The binder covers a patch of strands and loops on a cyclophilin-like domain-containing protein from the Terrabacteria group, where aromatic side chains lie among charged ones. It is a 77-residue helical minibinder.

Target sequence: MFLWDMDSIRPLTEKAYEVSTADKITIEANGRIMTATIENNSSAQALLELLRESPITVQMHDYGNFEKVGGLGAALPRNDEEITTEPGDLILYQGNQITIYYDTNTWSFTRLGKIDNITQSELMDILGDGDVTVTFSLHDAQH

Starting binder: QRKRRLRQLRKMKKIAEEIIELDPDNEDAYQVLSKVAAMEEKGEAPSRSVAARLFFQLLRAAGNDNPEAQVDAFMAQ

Co-folded model of the target and the binder:
């Protein structure tokens, strides 16, 4: 019997379903709380493993008028591809920096996730001008 | 406008090469160089937005903390 690479076409619904239903994080900035859905890739899963140990507080800097960026304090696996960002995109830059995009940029990035149910103006209001301290933690669903 | 963008492309190529000479592991500088080479091969000038983006990434590759004014100055030339 020749084994097809069925794992490459294995129904994504089972694995993506598990990620989509369980894998969210909480993002807190300036006393405001957001929820983000985490991508189904090795980089994003490594971020979740770090957050299972403890929340991560990042001192983020405004950069380029489209992102807040700060060092994670750890290197994560990279899945870089050319990405055009949208407001709410969570991006891993060069394996060791986490970014929250509030506008458009195109470069080689690893996608980590996206903030749920947010507009650009709401996100910019929450993040504010300039530097911002952002805390990432696991999202605990009530029940 | 094409002539300006081609001069900017050549300047960015030189800057990327200088960054790599000082920091041979600089991934963003190599990526800029690759994009410049692709445009040169096709005889294409970048758009204003592409040129600005590439120069922004060179400033980031060089460790510039506040790139916006320098991008504006570069694009004005």
């Amino acid at each position: 019997m020749f084994l097809w690479d069925m794992d490459s076409i294995r129904p994504l619904t089972e694995k993506a379903y598990e990620v989509s239903t369980a894998d969210k994080i909480t993002i807190e900035a300036n006393g405001r709380i957001m929820t983000a859905t985490i991508e189904n890739n090795s980089s994003a899963q490594a971020l979740l493993e770090l957050l299972r140990e403890s929340p991560i507080t990042v001192q983020m800097h405004d950069y380029g008028n489209f992102e807040k960026v700060g060092g994670l304090g750890a290197a994560l696996p990279r899945n870089d591809e050319e990405i055009t960002t949208e407001p709410g995109d969570l991006i891993l830059y060069q394996g060791n920096q986490i970014t929250i995009y509030y506008d458009t940029n195109t470069w080689s990035f690893t996608r980590l996730g996206k903030i749920d149910n947010i507009t650009q103006s709401e996100l910019m209001d929450i993040l504010g001008d300039g530097d911002v301290t952002v805390t990432f933690s696991l999202h605990d669903a009530q029940h | 406008q094409r002539k300006r963008r081609l001069r900017q492309l050549r300047k960015m190529k030189k800057i990327a090469e200088e960054i790599i000479e000082l920091d041979p592991d600089n991934e963003d500088a190599y990526q800029v160089l690759s994009k410049v080479a692709a445009m040169e091969e096709k005889g294409e000038a970048p758009s204003r937005s592409v040129a600005a983006r590439l120069f922004f990434q060179l400033l980031r590759a060089a460790g510039n903390d506040n790139p916006e004014a320098q991008v504006d100055a570069f694009m004005a030339q």

Binder helix 2 meets target Trp107 through Asp28, Gln31, Val32 and Lys35, and forms salt bridges from Glu27 to target Arg78 and from Lys35 to target Glu82. Helix 3 adds Leu54 and Gln57 around Trp107, while its Phe56 and Arg60 lie against target Tyr63. All structures and binding effects here are computed from modelled interfaces, not measured. Every swap is in the binder, and each variant is compared with the baseline, the best design so far.

Asp28→Tyr, Gln31→Asn and Gln57→Trp are predicted to destabilize the complex severely. All three original residues touch target Trp107, and Asp28 and Gln57 hydrogen-bond to it. Two bulky rings may crowd that tryptophan, but the variant has no reliable pose to check.

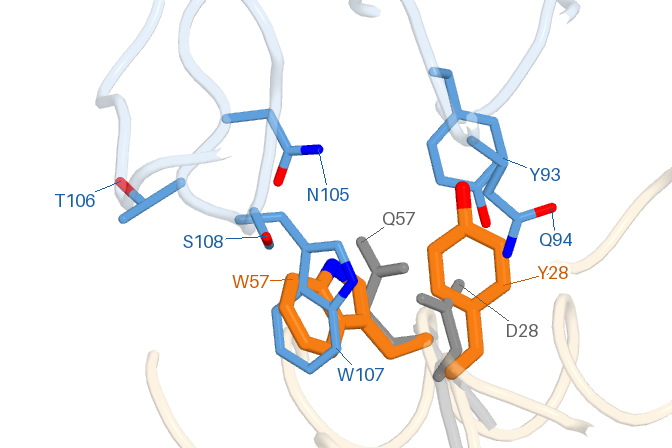
Gln57→Trp and Asp28→Tyr, overlaid on the baseline pose near target Tyr93 and Trp107, with old side chains gray, new ones orange and target residues blue. The close-ups each come from a single predicted structure, whose polar contacts are dashed; some don't hold up in repeat predictions, and the text doesn't count them.

With Gln31→Ser, Lys35→Arg and Leu54→Ile, predicted affinity falls sharply. Each swap alters a neighbor of target Trp107, and no dependable pose emerges. Arginine keeps the charge that pairs with target Glu82, so side-chain length and shape may be the issue.

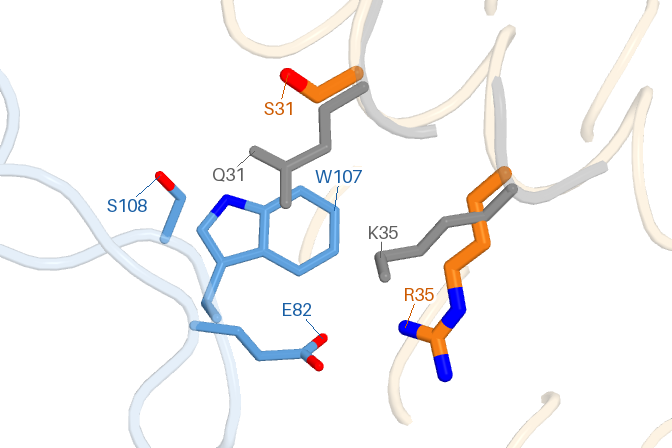
Lys35→Arg and Gln31→Ser, overlaid on the baseline pose beside target Glu82, Trp107 and Ser108.

Lys13→Glu, Gln57→Phe and Ala69→Pro are expected to hurt badly, and the binder's placement becomes uncertain. Of the original residues, only Gln57 steadily touches the target, and phenylalanine cannot reproduce its hydrogen bond to Trp107. Proline could also disturb helix 4.

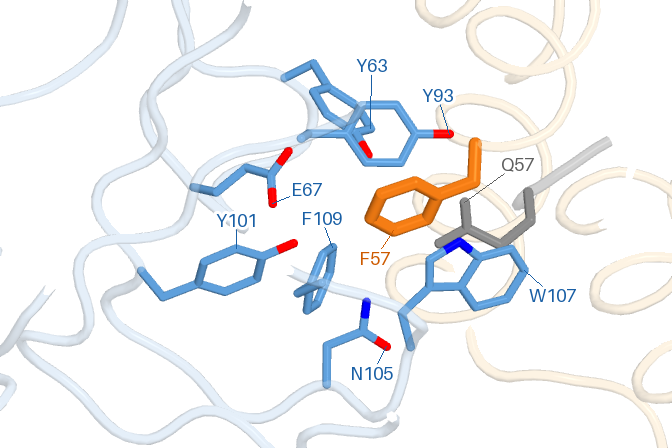
Gln57→Phe among target Tyr93, Asn105, Trp107 and Phe109.

For Glu27→Asp, Val32→Glu and Phe56→Ile, the predicted effect is strongly negative. The swaps shorten the acid reaching target Arg78, put a charge where valine meets Trp107, and remove the ring lying against Tyr63, Gly64 and Phe66. Any could explain why no clear pose forms.

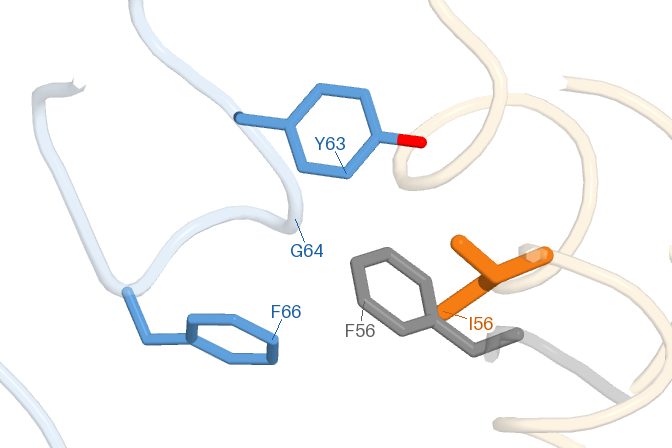
Phe56→Ile, overlaid on the baseline pose at target Tyr63, Gly64 and Phe66.

Leu59→Phe and Val71→Phe are predicted to stabilize the complex, and both enter the baseline. Position 59 still only grazes target Tyr63 and position 71 has no lasting contact, so the rings may act by adjusting the binder's own packing. Binder Asp28 gains a hydrogen bond to target Gln94, while binder Arg53 leaves Thr106 for Phe66 and the backbone of Thr104. Hydrogen bonds from binder Gln57 to Trp107 and from the binder's Asn64 backbone to Tyr63 disappear.

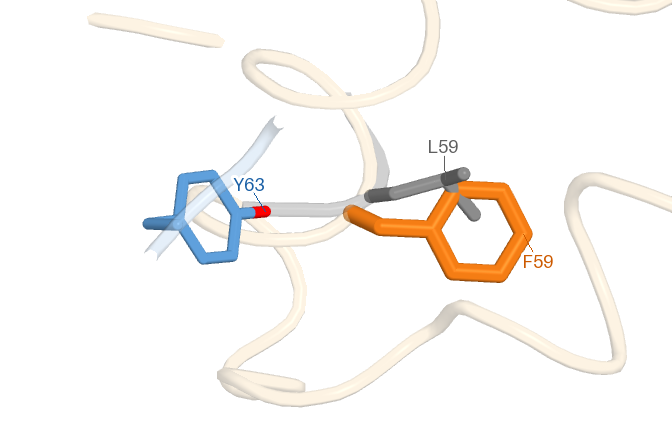
Leu59→Phe beside target Tyr63.

Asp28→Tyr, Gln57→Asn and Asn66→Val are predicted to impair binding greatly, leaving no trustworthy pose. Baseline Asp28 hydrogen-bonds to target Tyr93, Gln94 and Trp107, a network tyrosine is unlikely to reproduce. Asparagine shortens the reach of position 57 toward Trp107, while binder Asn66 has only a glancing contact with Tyr63 to lose.

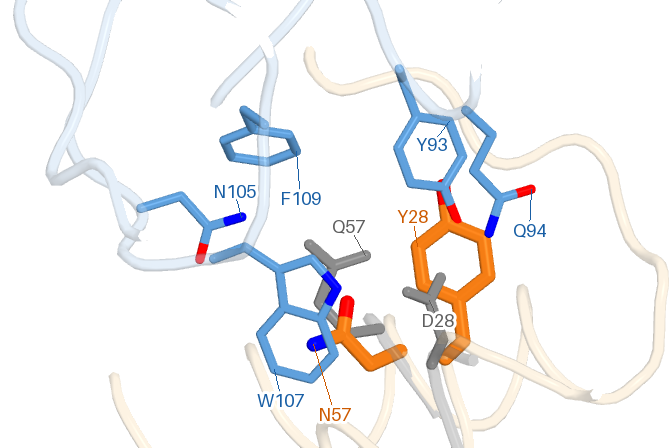
Asp28→Tyr and Gln57→Asn, overlaid on the baseline pose near target Tyr93, Gln94 and Trp107.

Predicted affinity falls steeply with Glu27→Tyr, Phe56→Asp and Arg60→Tyr. The swaps remove the partners of target Arg78 and Glu67 and offer a carboxylate to the aromatic surface of Tyr63 and Phe66. Those mismatches plausibly account for the unresolved pose.

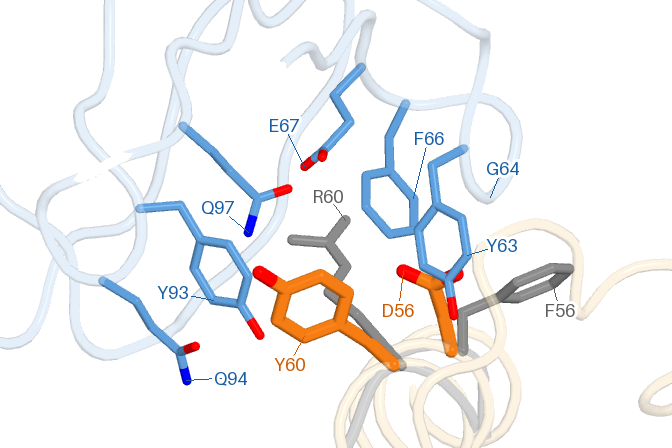
Arg60→Tyr and Phe56→Asp, overlaid on the baseline pose near target Tyr63, Phe66 and Glu67.

The combination of Glu27→Asp, Gln31→Ile and Arg60→Trp is expected to hurt considerably. Baseline Arg60 both lies against target Tyr63 and Tyr93 and pairs with Glu67, and tryptophan cannot supply that charge. Isoleucine also lacks the amide with which Gln31 bonds to Trp107 and the Ser108 backbone. The new contacts cannot be reliably modelled.

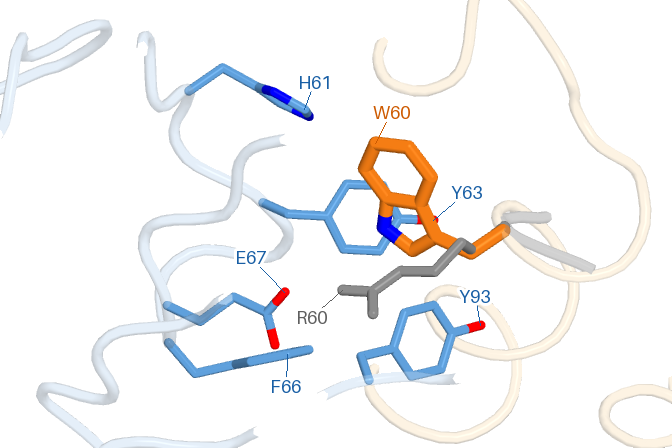
Arg60→Trp, overlaid on the baseline pose among target Tyr63, Glu67 and Tyr93.

Asp28→Ile and Phe56→His have a large negative predicted effect, with no settled pose. Isoleucine cannot accept hydrogen bonds from target Tyr93, Gln94 or Trp107, and histidine presents a smaller, more polar ring to Tyr63 and Phe66. Either loss might suffice.

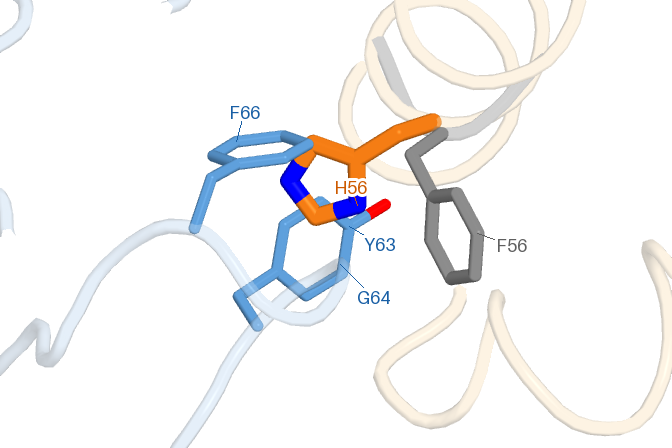
Phe56→His, overlaid on the baseline pose at target Tyr63, Gly64 and Phe66.

Leu54→Val and Phe56→Tyr are predicted to impair binding, though the binder stays in place. Tyrosine keeps the contacts of Phe56 with target Tyr63, Gly64 and Phe66, whereas the shorter valine no longer reaches Trp107. The cost could come from that gap or from accommodating the added hydroxyl.

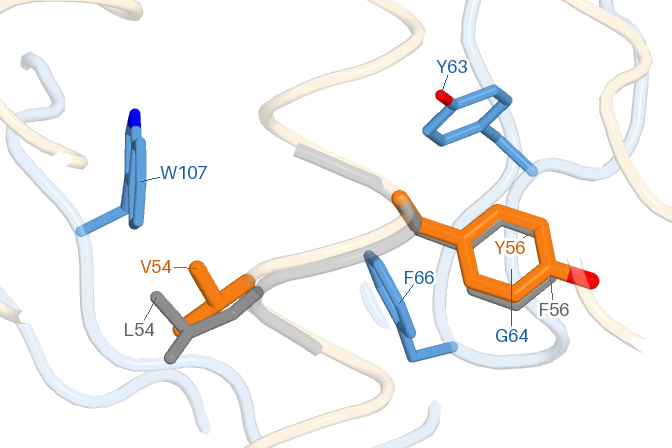
Phe56→Tyr and Leu54→Val with target Tyr63, Gly64, Phe66 and Trp107.

With Glu21→Lys, Gln31→Arg and Glu68→Asp, predicted affinity rises, and the baseline takes all three. Arg31 gives up the glutamine's hydrogen bonds but rests against target Trp107 and Ser108; a long cationic side chain often suits an indole ring. Positions 21 and 68 have no persistent contact before or after, making Arg31 the likeliest contributor, though it is not tested alone.

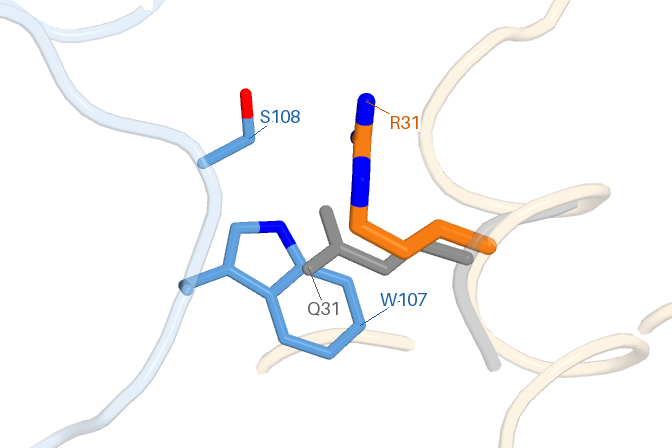
Gln31→Arg beside target Trp107 and Ser108.

Lys11→Glu, Ala37→Glu and Ala45→Pro are expected to hurt. None of these positions steadily touches the target, yet binder Asp65 loses the backbone hydrogen bond and packing it has with target His61 in the baseline. The effect is presumably indirect, and the contacts do not reveal its source.

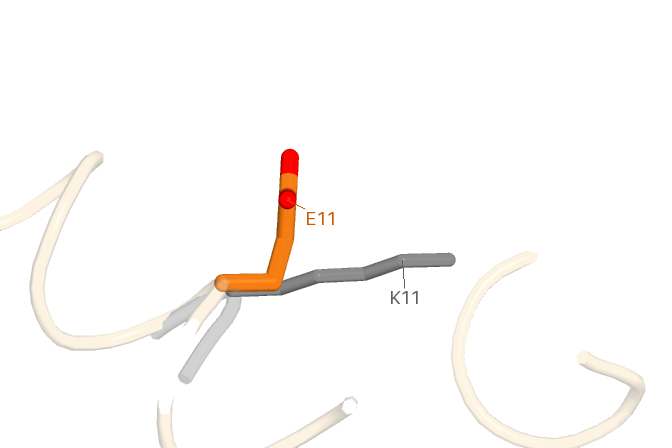
Lys11→Glu, with no target residue close enough to draw.

Phe56→Ile, Gln57→Glu and Asp65→Pro are predicted to destabilize the complex greatly, and the pose is ill-defined. The ring against target Tyr63 and Phe66 goes, a negative charge arrives beside Trp107, and proline constrains the loop that bonds to His61.

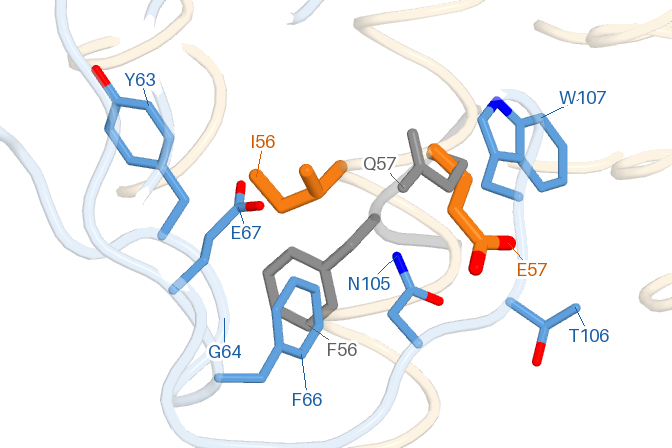
Phe56→Ile and Gln57→Glu near target Tyr63, Phe66, Glu67 and Trp107.

Under Asp28→Glu, Gln57→Trp and Asp65→Ser, predicted affinity falls a long way. Glutamate keeps the charge, but its extra carbon may misplace it relative to target Tyr93, Gln94 and Trp107. Trp57 may crowd the same area, and serine alters the contact with His61. Without a credible pose, these possibilities cannot be separated.

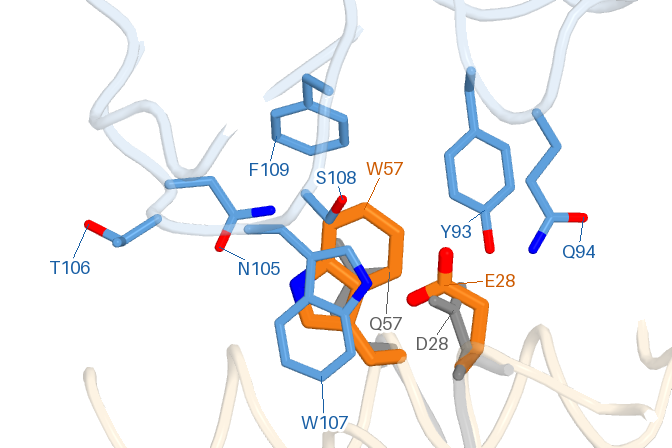
Gln57→Trp and Asp28→Glu, overlaid on the baseline pose near target Tyr93, Gln94 and Trp107.

Arg31→Gln, Lys35→Arg and Arg60→Glu are predicted to impair binding severely, with no convincing placement. Glutamine at 31 is compatible with earlier baselines, which points toward the other swaps. Glu60 would turn the salt bridge with target Glu67 into repulsion, and Arg35 may fit poorly between Glu82 and Trp107.

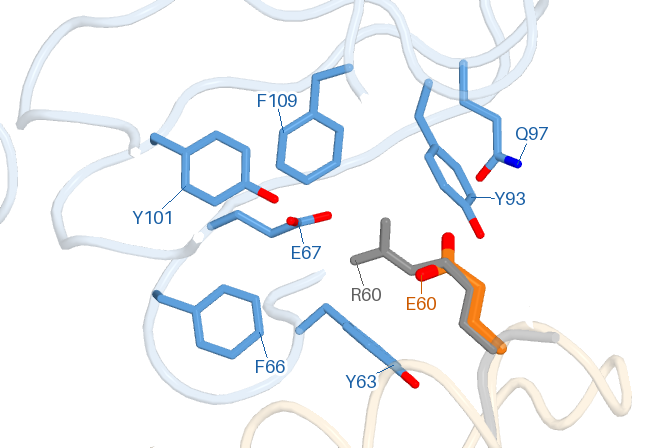
Arg60→Glu, overlaid on the baseline pose near target Tyr63, Glu67 and Tyr93.

For Lys11→Glu, Val32→Leu and Ala51→Val, the predicted effect is positive, and all three are kept. The contacts do not explain the gain: Leu32 only brushes target Trp107, positions 11 and 51 remain off the interface, and binder Leu54 and Asp65 stop packing against Trp107 and His61, respectively. Lys11→Glu now appears in both a gain and a loss, so its own effect is unknown.

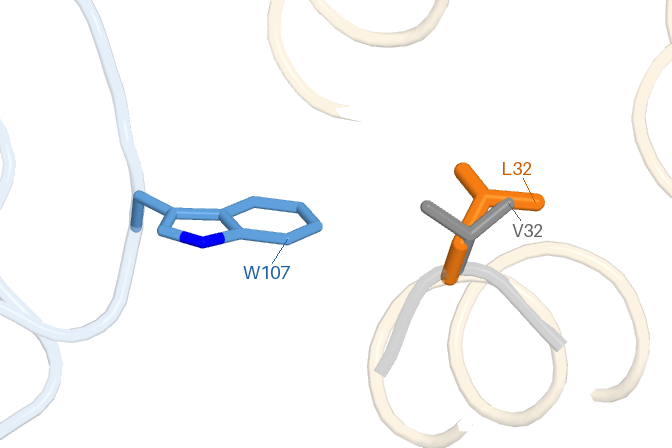
Val32→Leu beside target Trp107.

This baseline is the best design overall, with a confidently modelled interface and far better predicted binding than the start. It carries Lys11→Glu, Glu21→Lys, Gln31→Arg, Val32→Leu, Ala51→Val, Leu59→Phe, Glu68→Asp and Val71→Phe.

Final binder: QRKRRLRQLREMKKIAEEIIKLDPDNEDAYRLLSKVAAMEEKGEAPSRSVVARLFFQLFRAAGNDNPDAQFDAFMAQ

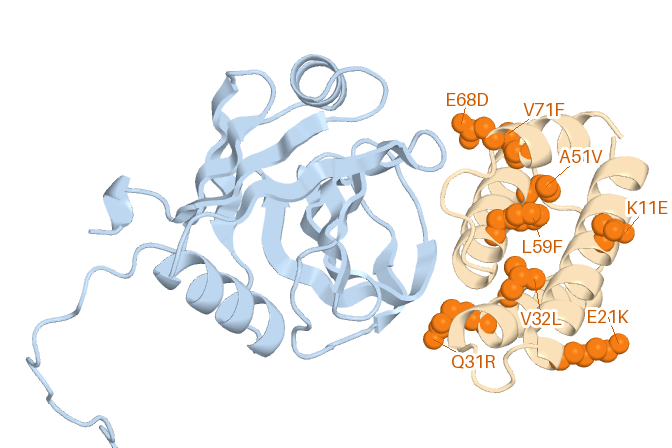
The final complex, with the target pale blue, the binder pale orange and side chains that differ from the start as orange spheres.

The predictions favor a binder that surrounds target Trp107 with polar side chains: a short acid at binder position 28, also bonding to Tyr93 and Gln94, arginine at 31, glutamine at 57, and lysine at 35, paired with Glu82. Against target Tyr63 they favor phenylalanine at 56, which also covers Gly64 and Phe66, and arginine at 60, paired with Glu67, with binder Pro67 alongside. Binder Glu27 and Arg53 add salt bridges to target Arg78 and Asp103.

Every variant that replaces Glu27, Asp28, Lys35, Phe56, Gln57 or Arg60 has weaker predicted binding, although these swaps always come with others. The predictions argue against bulky rings at 28 and 57, losing the ring at 56, and losing the positive charge at 60. The predicted gains come from variants that keep this core and change its surroundings, including larger hydrophobic side chains at 32, 51, 59 and 71.